Client: My target is the enamine deaminase RidA: MKILQPPDWAPPRGYANGMMTEMQAGSRLLFVSGQIGWNSQCEFETDDFGLQVAQALRNVVAVLAAGEARPEHIARMTWYVKDKAEYVGAYGAIGEHYRAIIGRHFPAMTAVEVADLVEPRAKVEIEVTAVVPPPR

The starting nanobody is: QVQLQESGGGLVQPGGSLRLSCAASGFPVSKALMSWVRQAPGEGREWVSSILPDGGDIYYADSVKGRFTIARDNVKNTLYLLMDSLKSDDTAVYYCARFELGSLSGDDSWGQGTQVTVSS

Folding the sequences together gives this model.
């Protein structure tokens, strides 16, 4: 994948302004449904925002693995958060979780506050698009 | 060369007040997500307050709302925490932290901390 950066723009830190990949014959495009911070049995184990982020990211990785993809194949990631204050307050913790679970891969990213999430206990939902090049 | 230096901690009686300062260098405090985070002995870090870049919103943890005020002075490049109505459970090391809004890279910067002790 290629990072897209206008040459006269300030360098981004920990995200990309854009991501590009050439679609080759046999390339796979993966859409990961929004993942919330519940376990594999769809049960919430915590109400802590940072721990829900960690679980949602692990769920993303698990879905990618089912498609034979890894976190480095993520081109785009969107975070829907219910409470911006919790997101801001958890910056250190969620950064640590992100690097432990995804690694140092920072794709095109969006984070926005929403009025509500469909699951009543969910504090965060993470949606991912990934691209896997053909095997060689 | 980002640097953060906290000061203004000390021993205070319950109900008292303190003003913490965080002198910043290597970046303008007006352009960063600036936070106060505290850590009591034997506990994890607890977020206290944040101020967003460019005159953005101010946030407080529920435990300090109405008692603490975050502010910054862009001329002196300094972040402040005014602490009023202090309680014994406010005893902690208080850290000033710089985050890049929207970044998860771990390019955070932290000061060395200043001790606040509330005891009678």

How does it sit?

Consultant: The structures are models, and every effect on binding is computed, not measured. Numbering runs sequentially along each chain, not by an antibody scheme.

Binder L33, W47, Y59 and F99 cover a helical stretch of the target from K84 to G92. In CDR3, E100 forms a salt bridge with target R13, while L104 nestles among target W79, Y98, F106 and M109.

Client: What do L52Y and S103A do together?

Consultant: Predicted affinity is far lower. Binder L52, in CDR2, only grazes target K84 and V88, while S103 hydrogen-bonds to the backbone of target R13. Tyrosine adds bulk and alanine removes a hydroxyl, but this design cannot be placed reliably, so the cause is unclear.

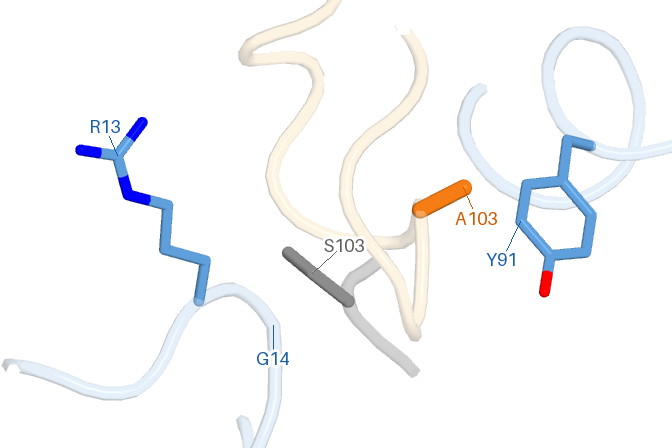
S103A near target R13, G14 and Y91, with the old side chain gray, the new one orange and target residues blue. Here and below, any dashes link polar atoms that lie close in one sampled model; only those that persist from model to model count as bonds in the text.

Client: And L101K, in CDR3?

Consultant: Predicted affinity is higher, making this the best design so far. Leucine only brushes target Y91, and lysine only brushes Y91 and R13. Elsewhere, binder D57 gains a salt bridge and Y59 a hydrogen bond, both with target K84, while CDR3 loses some hydrogen bonds. Any benefit seems indirect.

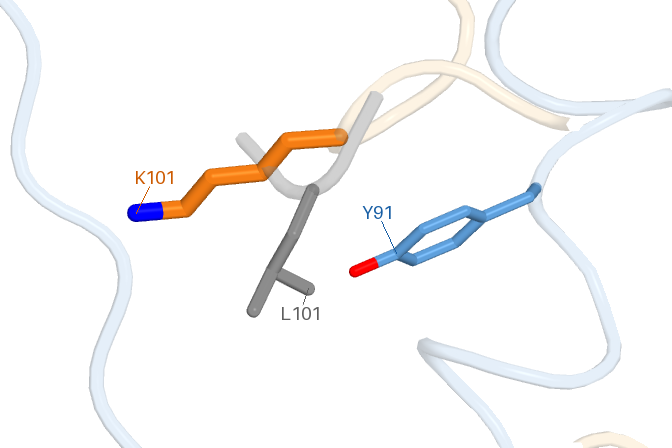
L101K beside target Y91.

Client: With K101 kept, what about S105D?

Consultant: It gives lower predicted affinity. Aspartate retains serine's contacts with target R104 and F106 and adds a salt bridge to R13, while binder S103 comes off target Y91. The new ion pair may not repay the cost of taking a charge out of water.

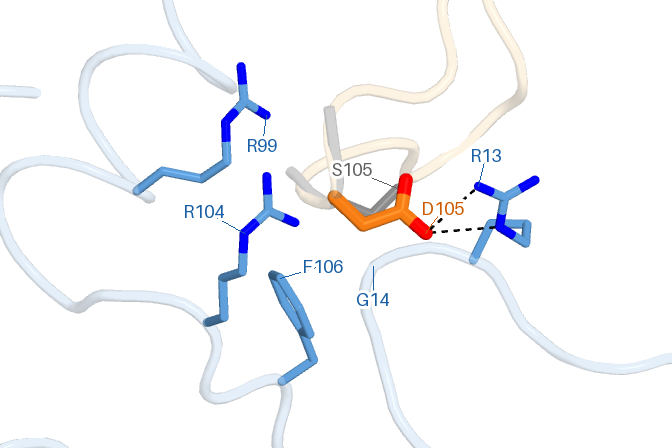
S105D with target R13, G14, R104 and F106.

Client: How does S103F fare?

Consultant: Predicted affinity is about the same, so serine stays. The ring extends serine's contact with target Y91 to Y87 and I94, keeping the backbone hydrogen bond to target R99. Binder E100 stops packing against target R13, which may offset the added hydrophobic contact.

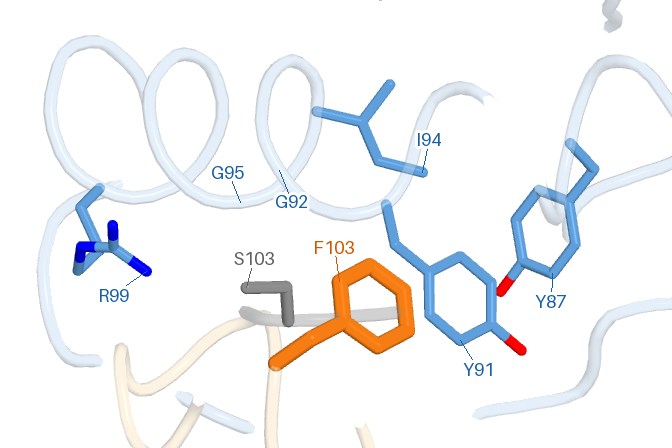
S103F with target Y87, Y91, I94 and R99.

Client: What about D57Y, E100Q and L104M?

Consultant: That design has far lower predicted affinity. Binder D57's salt bridge to target K84 disappears, as does E100's to target R13, and neither replacement makes firm contact. Methionine still occupies leucine's hydrophobic pocket. Losing both acids opposite basic residues is a plausible cause, though no substitution is isolated.

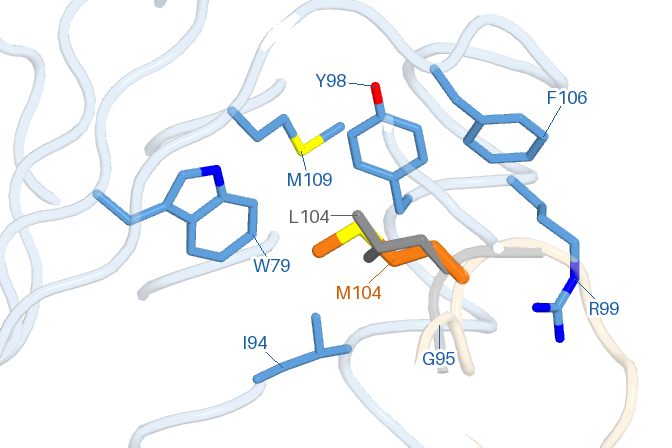
L104M among target W79, I94, Y98, F106 and M109.

Client: And E100H, K101L and L104W?

Consultant: Predicted affinity is essentially unchanged, and none is kept. Histidine replaces the salt bridge to target R13 with a hydrogen bond, and L101 rests against target Y91. Tryptophan gives up target G14 and F106 but reaches W79 and the helix around Y91. Gains and losses may cancel.

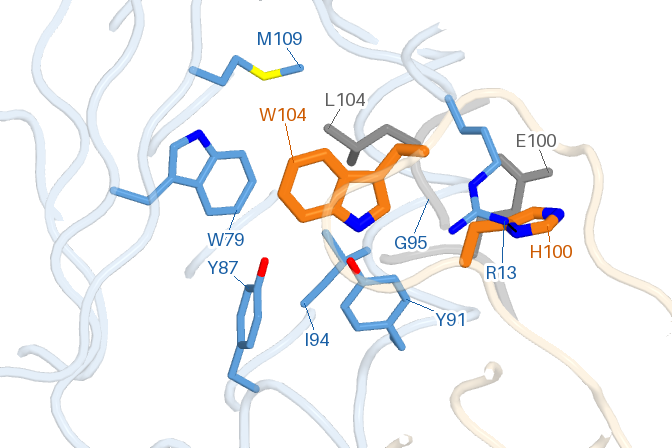
L104W and E100H with target R13, W79, Y87, Y91 and M109.

Client: What happens with S50R and G106D?

Consultant: Predicted affinity is far lower. Beforehand, binder S50 just skims target V88, and binder G106 skims target R99. Larger, charged side chains may not fit there, but without a dependable model of this complex, that is a guess.

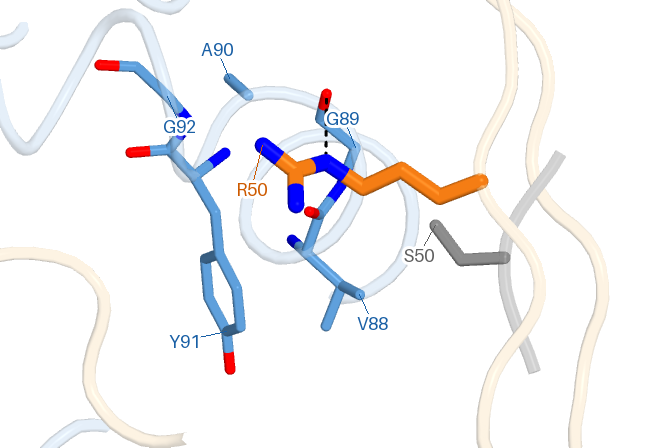
S50R near target V88, G89, Y91 and G92.

Client: What about S103W?

Consultant: Here predicted affinity is lower. Tryptophan lies against target Y87, Y91, I94 and G95, but loses the backbone hydrogen bond to target R99 that serine and phenylalanine both make. The larger ring may displace the loop.

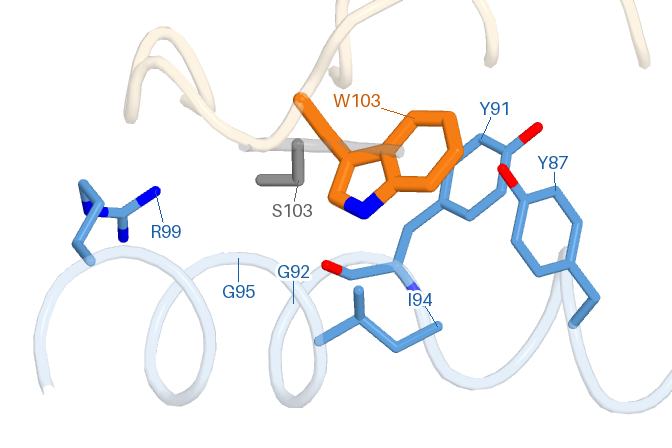
S103W with target Y87, Y91, I94, G95 and R99.

Client: And K101I, S105V and G106Y?

Consultant: Together they lower predicted affinity. Binder I101 remains peripheral and Y106 gains contact with target G95, but V105 loses serine's hold on target R104 and F106. Binder S103 and L104 also lose their backbone hydrogen bonds to target R99, suggesting a loop that sits less well.

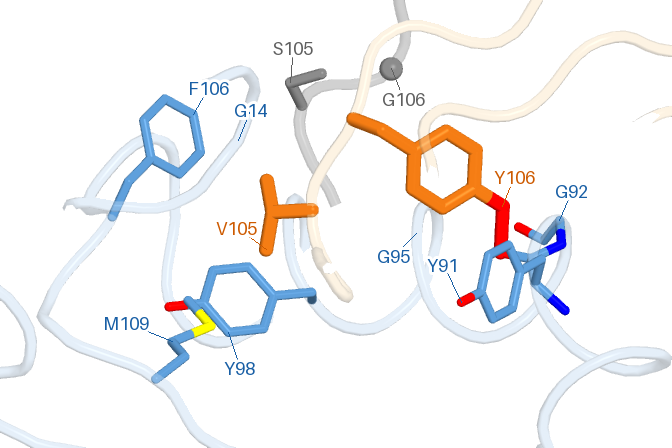
S105V and G106Y with target G14, G95, Y98 and F106.

Client: What does F99E do?

Consultant: It leaves predicted affinity far lower. Binder F99 covers target Y91 and G92, whereas glutamate touches only Y91. Glycine leaves a flat patch of helix that probably suits a ring better than a charge, and new hydrogen bonds elsewhere in CDR3 do not compensate.

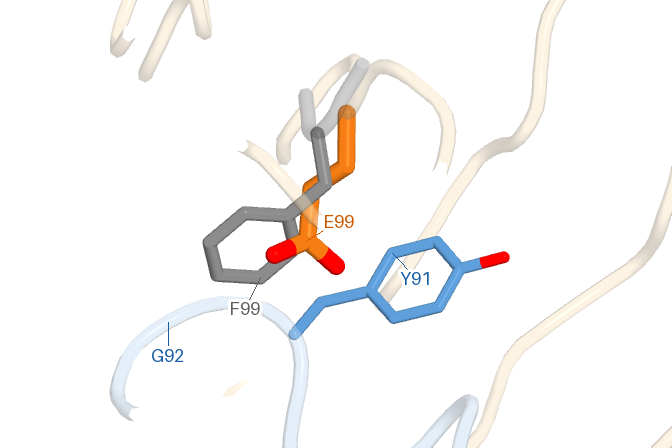
F99E beside target Y91 and G92.

Client: How about Y59M, S103W and G106E?

Consultant: Predicted affinity comes out lower. Methionine keeps tyrosine's packing but not its hydrogen bond to target K84. Binder W103 enters the hydrophobic pocket, and E106 pairs with target R104. However, the nanobody shifts, pulling F99 off target G92 and E100 off target R13. The new contacts appear to cost established ones.

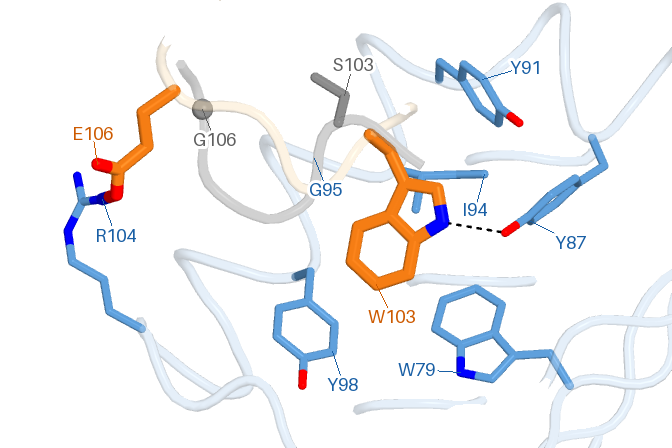
S103W and G106E with target W79, Y87, Y91, Y98 and R104.

Client: And L104F alone?

Consultant: Predicted affinity hardly moves, so leucine stays. Phenylalanine keeps leucine's contacts and adds target W79 and I94. The pocket accommodates a ring, but touching more residues brings no clear benefit.

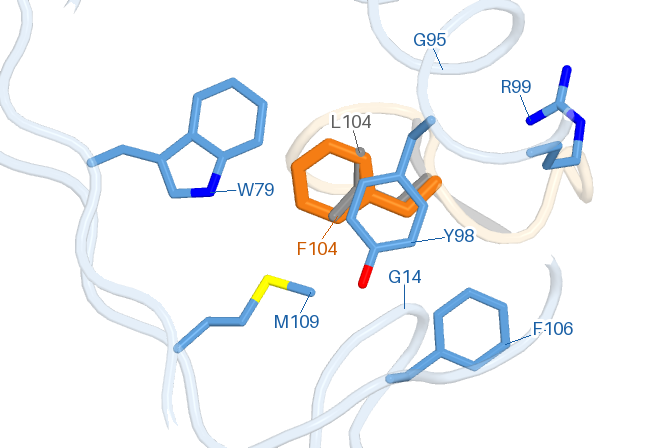
L104F among target G14, W79, Y98, F106 and M109.

Client: What about E100N, K101L and L104F?

Consultant: Predicted affinity is higher, and this becomes the best design so far. Asparagine stays against target R13 without the salt bridge. The restored L101 packs against target Y91, and F104 leaves target G14 and F106 for W79, Y91, I94 and G95. Binder G102 and S103 gain backbone hydrogen bonds to target Y91, though S103 loses its earlier contacts. Since L104F alone changes little, the gain may come from the loop settling around Y91 as a whole.

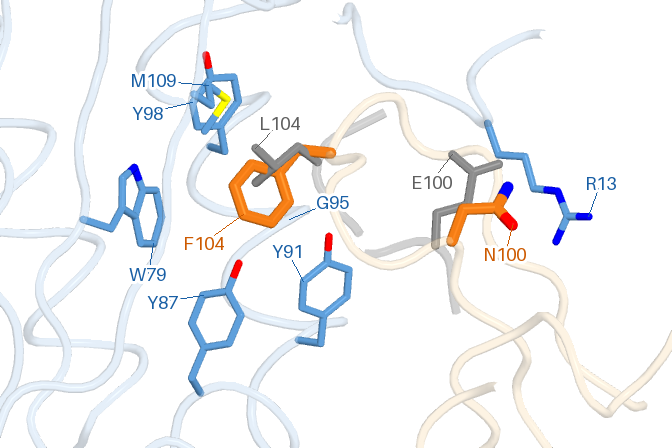
L104F and E100N with target R13, W79, Y91, Y98 and M109.

Client: From there, what does G102M do?

Consultant: Predicted affinity is far lower. Methionine keeps the backbone hydrogen bond to target Y91 and reaches target Y15, M109, T110 and A111, but binder L101 comes off Y91. The contacts hardly explain so large a drop; perhaps the loop needs a backbone shape that glycine adopts easily.

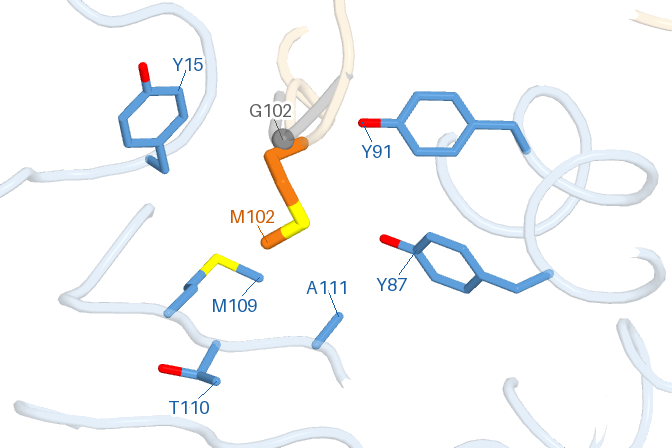
G102M with target Y15, Y91, M109, T110 and A111.

Client: And Y59F with D108E?

Consultant: The pair gives higher predicted affinity, and both are kept. Phenylalanine lies against target K84, A85 and V88 as tyrosine does, shedding a hydroxyl that no longer bonds to the target. Binder D108 has no lasting contact, E108 only grazes target R99, and binder L52 loses its packing against target V88. These changes do not clearly explain the gain.

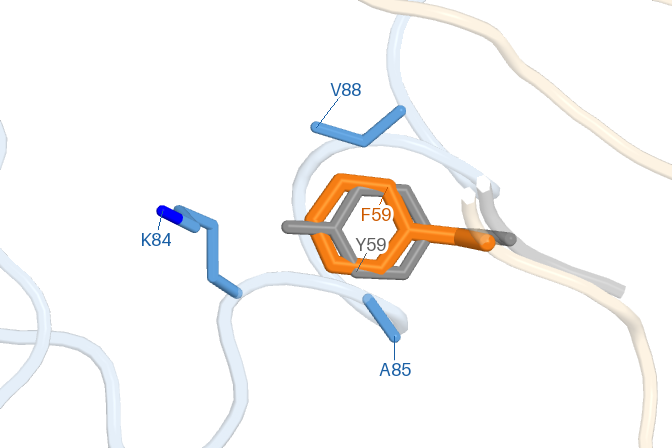
Y59F beside target K84, A85 and V88.

Client: Which design is best overall?

Consultant: That last one, with far higher predicted affinity than the start. It carries Y59F, E100N, L104F and D108E, with position 101 back to leucine: QVQLQESGGGLVQPGGSLRLSCAASGFPVSKALMSWVRQAPGEGREWVSSILPDGGDIFYADSVKGRFTIARDNVKNTLYLLMDSLKSDDTAVYYCARFNLGSFSGDESWGQGTQVTVSS

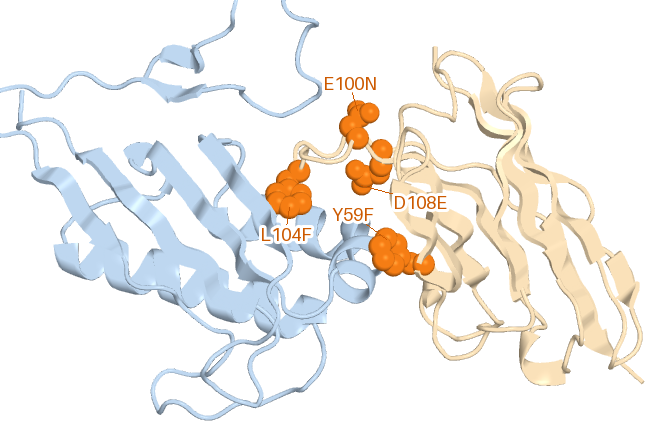
The final complex, with the target pale blue, the binder pale orange and side chains that differ from the start as orange spheres.

Client: So what does this target want from a binder?

Consultant: The predictions favor hydrophobic cover of the target's helical face around V88 and Y91, from binder L33, W47, L101 and aromatic rings at 59 and 99. Binder position 104 suits a large hydrophobic side chain in the pocket by target W79, Y98 and M109, with phenylalanine doing best alongside N100 and L101. They also favor keeping binder G102, S103 and S105, whose backbones hydrogen-bond to the target, and probably D57 opposite target K84. Target R13 can be met by a neutral polar residue at binder position 100.

They disfavor an acid at binder position 99 or 105, bulk at 102 and tryptophan at 103. Every design replacing binder G106 also fares worse, though always with other substitutions. Above all, avoid adding contacts at the expense of how CDR3 sits around target Y91.